User: How does the starting nanobody sit on its target, an ArnR1-like winged helix-turn-helix protein from a Candidatus Bathyarchaeota archaeon?
Target: MGNRTKYDICFGILKAVKEGCSKPTHIMHLTNLNPNALEVYLSLLSRHGLISRKLNSRRGGPDYEITRKGKEAILRMRKVAELLPLSRSKQQTI
Starting nanobody: QVQLQESGGGLVQAGGSLRLSCAASGSTFNIKSMGWYRQAPGKQREFVAISTSDLGAEAGSVKGRFTISRDNAKNTVYLQMNSLEPEDTAVYYCNVWVSSRDYWGQGTQVTVSA

Computed backbone of the complex, before any changes:
């Protein structure tokens, strides 16, 4: 019963990327997602312009960076939580 | 270059605790994440815990028993390991992500006896 909503998952990914976690495996570990789920959410967030996908030619795979729109989304999500604190527990971590 | 100094490994009885430390030195500007992986004999290296400056997570298999923490000023990451079990026996490796590169420690042996 403690499953996260899609909103919670997206918020966690945005925070991780804002912290500078550009590498998908690091994002996966911070957000406790399986690889298929991670791909779905990264694609979703990228399509809506909240993160940007960049090819890392040295490492040979995608890196992700937070966009201005993504930072704004984080700010607004935090404000909603402050105004309407729901019981997601103190783990407000990932 | 980044140098990693790990400490805190050793032999402990089941149910006991250990605290691992890993200090990063050298070109440590903008460390993005620090973390711990482990490798038991005959198994692949597996994720244990990761921390950024503000966020942290532990693998499901150790959640509730292991806690990662980080001293950003000292570029040091810690792994508090409680309620240790023989299955936690492994070489534990420190990992640091900086400037889009992974750096790895030499590893420290943790052995949990029944």
């Amino acid at each position: 019963m403690g499953n996260r909503t899609k909103y919670d998952i997206c918020f966690g990914i945005l925070k991780a990327v804002k912290e500078g976690c550009s590498k998908p495996t690091h994002i996966m570990h911070l957000t406790n997602l399986n690889p298929n789920a991670l791909e779905v959410y990264l694609s979703l967030l990228s399509r809506h312009g909240l993160i940007s996908r960049k090819l890392n030619s040295r490492r040979g795979g995608p890196d992700y960076e937070i966009t201005r729109k993504g930072k704004e989304a984080i700010l607004r999500m935090r404000k909603v939580a402050e105004l309407l604190p729901l019981s997601r527990s103190k783990q407000q971590t990932i | 270059q980044v140098q990693l100094q790990e400490s805190g490994g050793g032999l402990v009885q089941a149910g006991g605790s250990l605290r691992l430390s890993c200090a990063a030195s050298g070109s440590t500007f903008n460390i993005k994440s620090m973390g711990w992986y482990r490798q038991a004999p005959g198994k692949q290296r597996e994720f244990v815990a990761i921390s950024t400056s503000d966020l942290g997570a532990e693998a499901g298999s150790v959640k509730g028993r292991f806690t990662i923490s980080r001293d950003n000023a000292k570029n040091t990451v810690y792994l508090q390991m409680n309620s240790l079990e023989p299955e936690d026996t492994a070489v534990y490796y420190c990992n640091v992500w900086v400037s889009s590169r992974d750096y790895w420690g030499q590893g420290t042996q943790v052995t949990v006896s029944a």

Expert: The structures and outcomes here are a model's predictions, plausible but untested by experiment. Numbering runs sequentially along each chain, without an antibody scheme.

CDR2 covers a helical patch. Its I50 rests against target H26, H29 and L30, its A57 against L30, and its L55 against K15, A16 and E19. Binder T52 and S53 hydrogen-bond to target E19, with the binder's like-charged D54 close by. In CDR3, W97 lies against target K23 and H26, and D102 forms a salt bridge with K23. CDR1's K32 meets target G20, and framework F47 meets target H29.

User: What does K32T/S53M do to this parent?

Expert: Predicted binding is essentially unchanged, so the parent stays. Threonine keeps the contact with target G20, while methionine loses serine's hydrogen bond to target E19. New hydrogen bonds, from binder W97 to target S22 and binder S100 to target N56 and D63, may compensate.

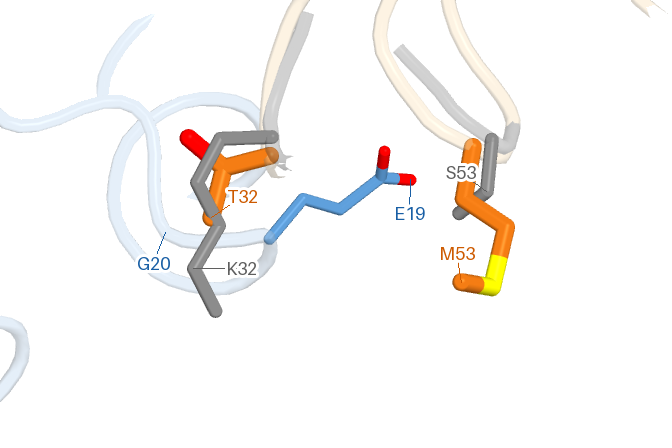
K32T/S53M beside target E19 and G20, with old side chains gray, new ones orange and target residues blue. Only one of the repeated predictions is pictured each time, with dashes for its possible hydrogen bonds; some don't hold up in repeat predictions, and the text doesn't count them.

User: What about L55E?

Expert: It is predicted to weaken binding greatly, and the model cannot place the mutant reliably. Leucine lies along target K15, A16 and E19. Glutamate probably suits this spot poorly because it replaces a nonpolar surface with a charge, next to an acid.

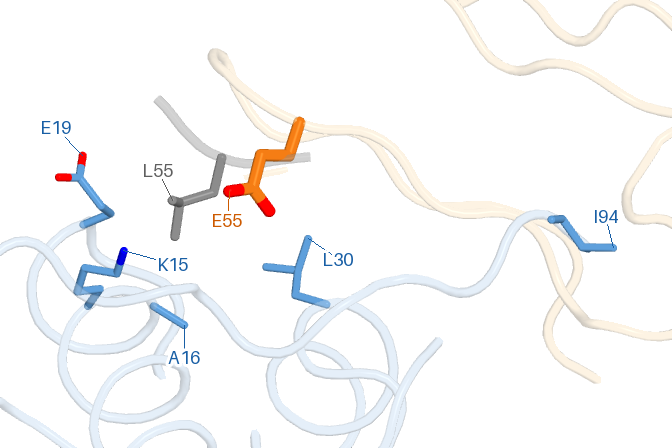
L55E with target K15, A16 and E19.

User: And K32Y/T52P?

Expert: The pair is computed to be highly unfavorable, with no dependable pose. Proline lacks threonine's hydroxyl for bonding to target E19 and constrains the backbone, while tyrosine could crowd target G20. Either edit might be responsible.

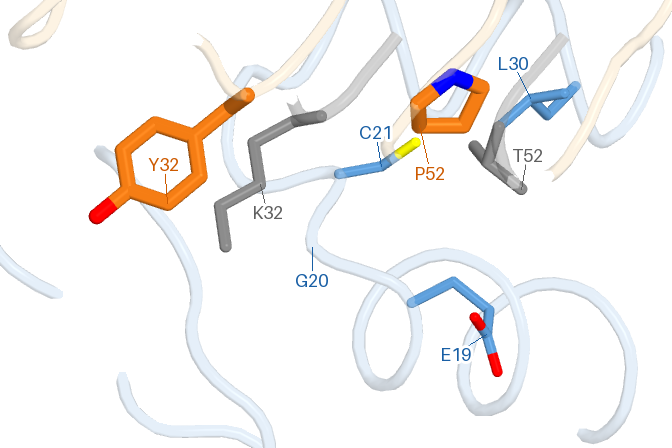
K32Y/T52P near target E19 and G20.

User: How does D102S fare?

Expert: Binding is predicted to weaken sharply, and the docking becomes uncertain. Serine is short and neutral, so it cannot keep the salt bridge to target K23. As the only edit, it suggests that this charge pair anchors CDR3.

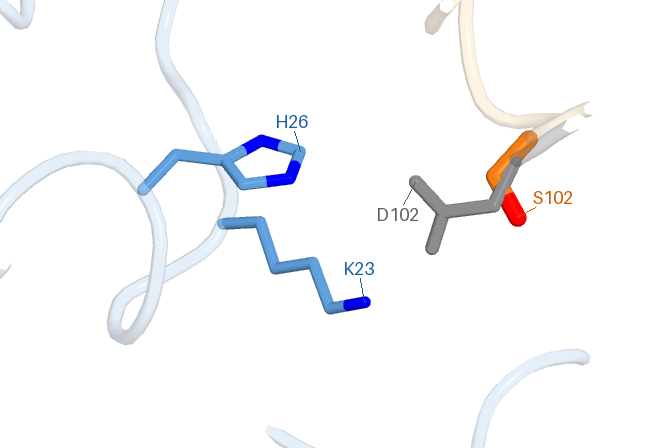
D102S laid onto the parent's pose, with target K23 and H26.

User: What happens with I50V/S53T?

Expert: This mutant is predicted to weaken binding. Valine, a carbon smaller, still reaches target H26 and L30 but no longer H29, and threonine only grazes target E19. Binder W97 also leaves target H26. Binder S33 gains contacts with target C21 and H26, and binder N95 bonds to target K23, apparently without making up the loss.

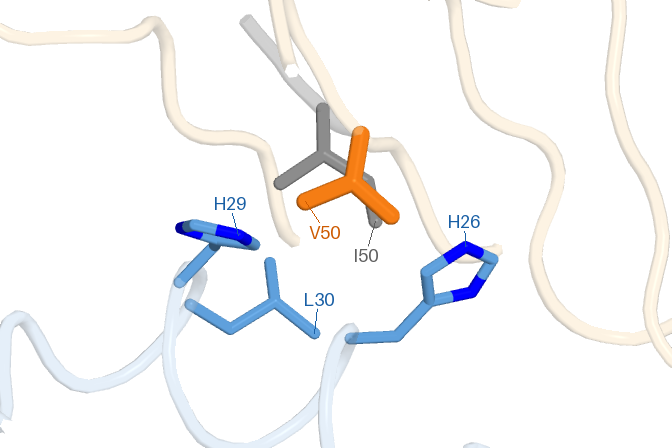
I50V against target H26, H29 and L30.

User: And S53Y/G56E?

Expert: The computed effect is strongly unfavorable, and no trustworthy complex emerges. Tyrosine replaces a small hydrogen-bonding partner of target E19 with a bulky ring. Binder G56 only brushes target L30 and I94, but glutamate may lack room there or restrict the loop. The two effects cannot be separated.

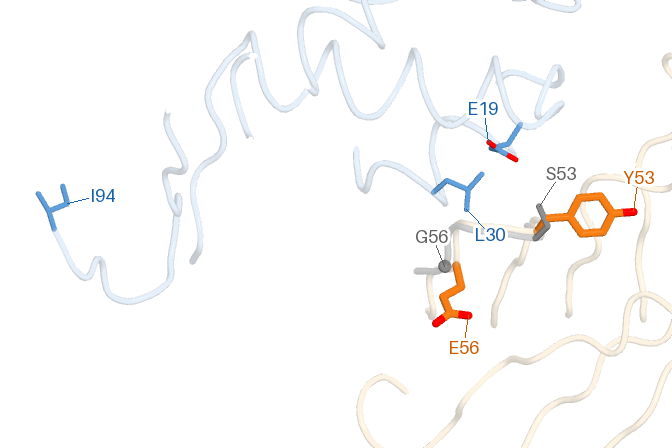
S53Y/G56E with target E19, L30 and I94.

User: What does S100A/D102N do?

Expert: It is predicted to weaken binding severely, leaving the pose unresolved. Binder S100 has only glancing contact with target N56 and D63, so the likelier cause is asparagine, which keeps aspartate's shape but lacks the charge that pairs with target K23.

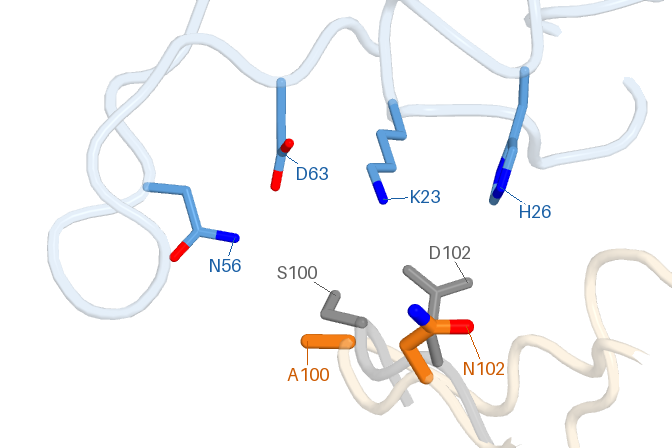
S100A/D102N laid onto the parent's pose, with target K23, N56 and D63.

User: How about I50V/A57G?

Expert: Together they are computed to be very unfavorable. Both edits trim carbon from side chains resting on target L30, and glycine also loosens the backbone. The earlier mutant with V50 still docks and this one has no reliable placement, which hints that A57 matters, though neither edit appears alone.

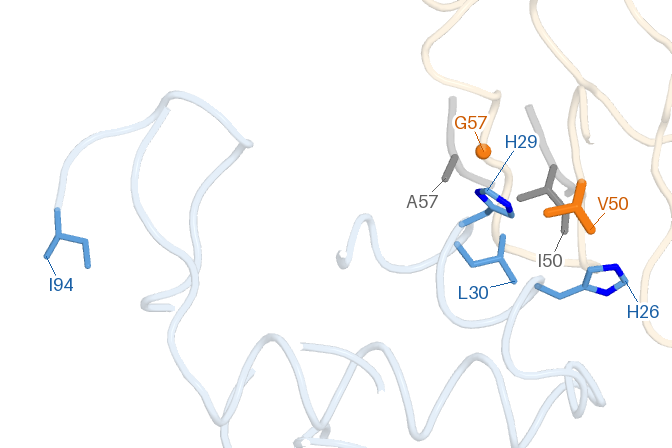
I50V/A57G around target H26, H29 and L30.

User: And S100N/D102E?

Expert: Much weaker binding is predicted, without a settled pose. Glutamate keeps the negative charge facing target K23 but extends it by a carbon, so the salt bridge may need aspartate's reach. Asparagine near target N56 and D63 could also contribute.

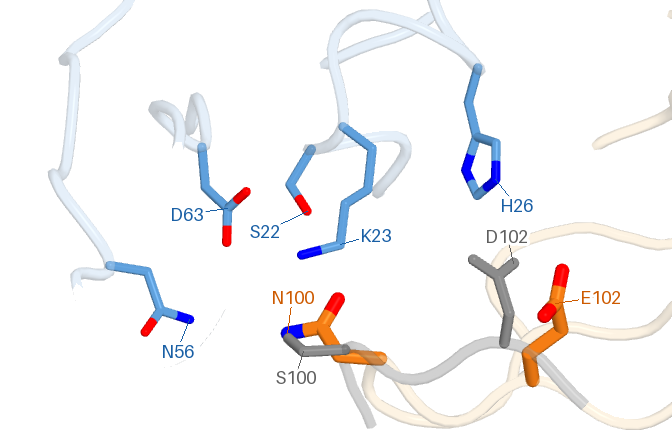
S100N/D102E with target K23, N56 and D63.

User: What comes of S33Y?

Expert: This CDR1 edit is computed to be markedly unfavorable, and the model finds no convincing fit. Serine only skims target H26, so lost contacts explain little. More likely, the ring has no room between the chains.

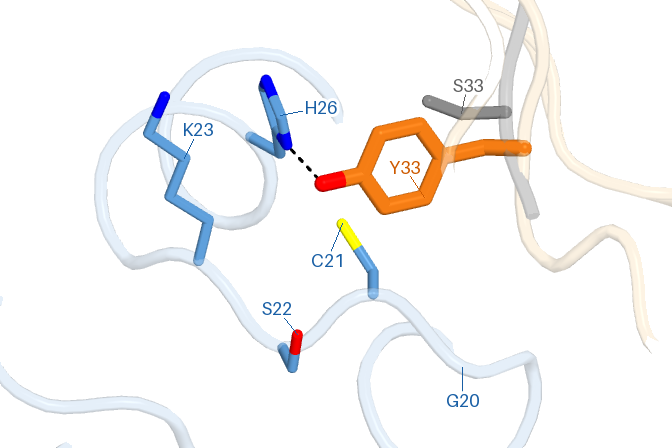
S33Y beside target G20, C21 and H26.

User: And I50S?

Expert: It is predicted to weaken binding drastically, with no credible pose. Isoleucine spans target H26, H29 and L30. A small polar serine probably leaves that leucine and the histidine rings poorly covered.

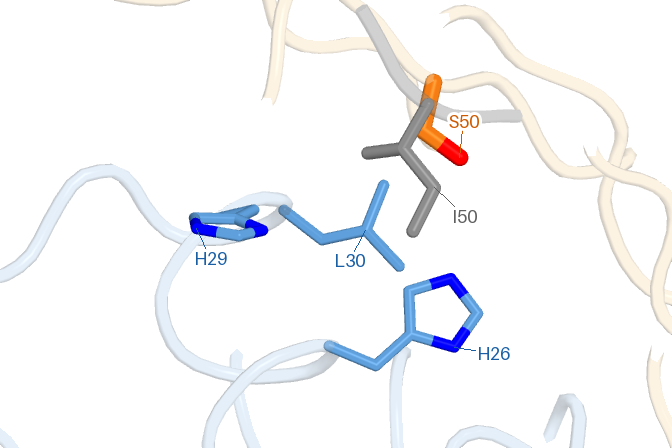
I50S facing target H26, H29 and L30.

User: What about L55K/N95Y?

Expert: The combination is computed to be deeply unfavorable and cannot be docked with confidence. Lysine could pair with target E19, but it also approaches the positive K15 and gives up leucine's branched nonpolar tip. Tyrosine adds bulk where binder N95 scarcely meets target H26, so the cause is ambiguous.

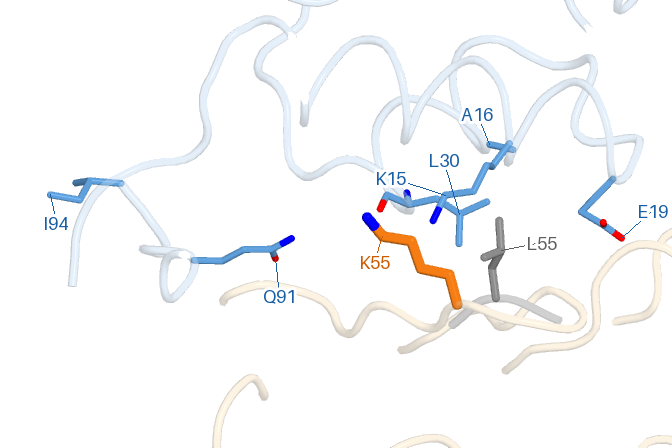
L55K near target K15, A16 and E19.

User: How does W97Y fare?

Expert: It is predicted to strengthen binding, and this mutant becomes the parent. Tryptophan lies against target K23 and H26. Tyrosine keeps K23, trades H26 for D63, and hydrogen-bonds to target N56 and D63. Its hydroxyl-tipped ring seems well suited to a spot where packing surface borders polar strand residues. Binder S33 and N95 now bond to target H26, and the backbone of binder S100 to target N56.

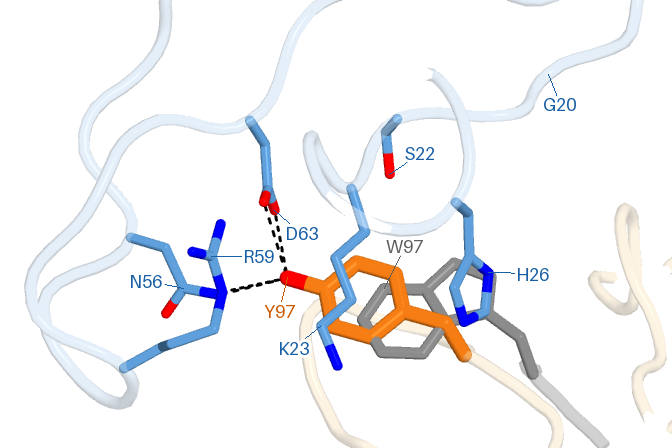
W97Y among target K23, H26, N56 and D63.

User: What does S53R/S99N do on top of that?

Expert: The pair is computed to be favorable and is carried forward. Binder R53 holds target E19 through its backbone, with no salt bridge evident. Binder position 99, previously without a steady contact, gains a backbone hydrogen bond to target R58, although binder R101 stops resting on R58. Loop positioning may matter more than the new side chains, and neither edit can take sole credit.

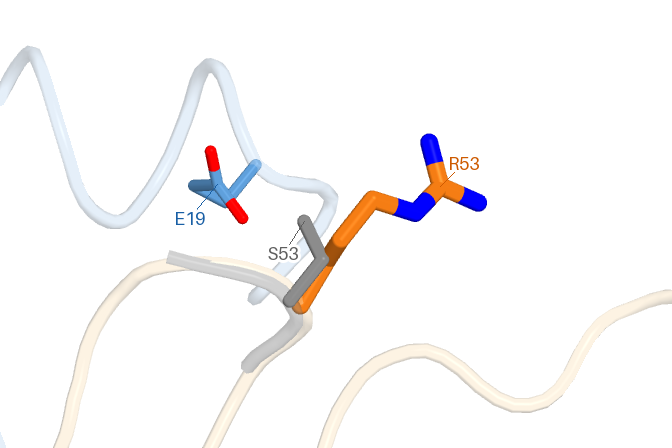
S53R beside target E19.

User: And D54R/S100K?

Expert: Binding is predicted to strengthen, making this the new parent. Arginine keeps the packing and backbone bond to target E19 while removing an acid from beside it, which plausibly relieves repulsion. Lysine loses serine's hydrogen bond to target D63, but keeps the backbone bond to target N56 and now lies against that residue.

CDR2 also engages the target's C-terminal tail: binder R54 and G56 bond backbone to backbone with target I94 and Q92, respectively, and binder L55 trades target A16 for Q91. Binder Y97 picks up target H26. The gain belongs to the pair.

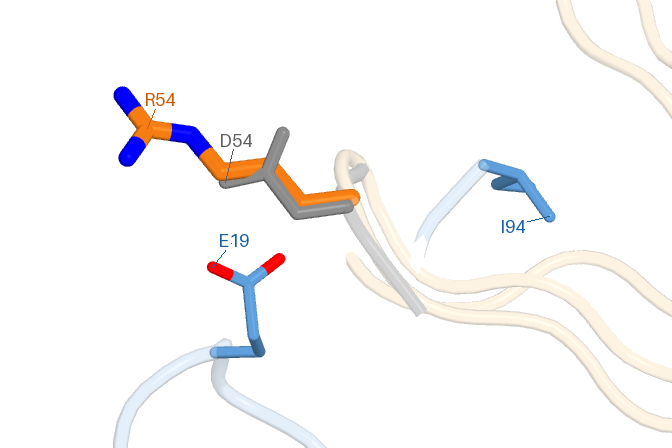
D54R with target E19 and I94.

User: What about R53E?

Expert: The computed effect is about neutral, so the parent keeps R53. The backbone bond to target E19 survives, even with a like charge now nearby. Binder L55 regains target A16, and binder Y97 loses target H26. Tolerance of a charge reversal suggests that the backbone does the work at this position.

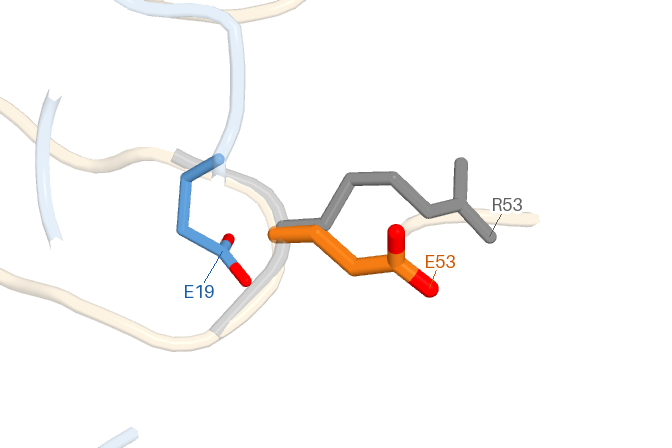
R53E beside target E19.

User: And L55N/R101D?

Expert: This mutant is predicted to weaken binding substantially and is not kept. Aspartate turns a like-charge encounter with target R58 into a salt bridge, and asparagine hydrogen-bonds to target E19. However, leucine's packing on target K15, E19 and Q91 disappears, binder T52 and R54 stop resting on E19, and R54 loses its backbone bond there. Losing leucine is the likelier cause, in line with L55E, though R101D is not isolated.

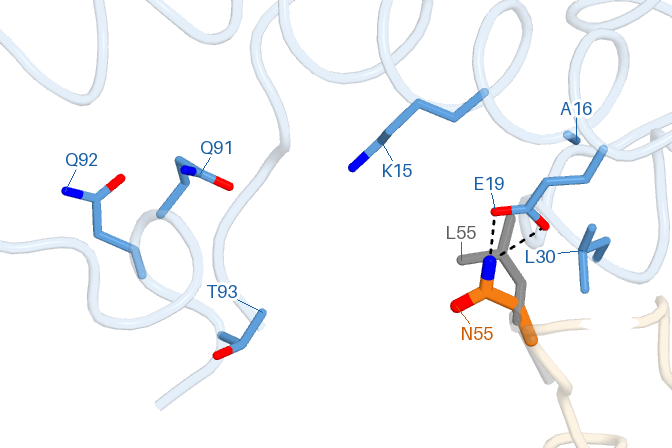
L55N with target K15, E19 and Q91.

User: Which design is best overall?

Expert: The one carrying S53R/D54R/W97Y/S99N/S100K. It is predicted to bind far more strongly than the start, with a confidently modelled interface in which binder Y97 also hydrogen-bonds to target R59.
Final nanobody: QVQLQESGGGLVQAGGSLRLSCAASGSTFNIKSMGWYRQAPGKQREFVAISTRRLGAEAGSVKGRFTISRDNAKNTVYLQMNSLEPEDTAVYYCNVYVNKRDYWGQGTQVTVSA

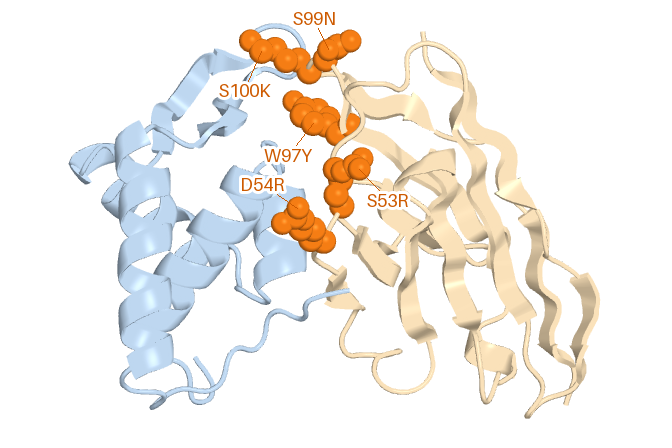
The whole final complex, with the target pale blue, the binder pale orange and side chains that differ from the start as orange spheres.

User: What does this target want from a binder?

Expert: The predictions favor nonpolar cover for its helices: isoleucine at binder position 50 over target H26, H29 and L30, probably alanine at 57, and leucine at 55 against target K15, E19 and Q91. Around target E19, they favor keeping binder T52 and the backbone bonds from 53 and 54. Position 53 accepts either charge, while 54 appears better as arginine than aspartate, judging from a paired edit. Binder G56 bonds with the target's tail.

In CDR3, they favor aspartate at 102 for target K23, and tyrosine at 97 to lie on K23 while bonding to target N56, R59 and D63. The best design also has lysine at 100 against target N56.

They argue against shrinking position 50, putting polar or charged residues at 55, adding bulk at 33, or replacing D102. A new salt bridge elsewhere is not expected to repay lost packing in CDR2.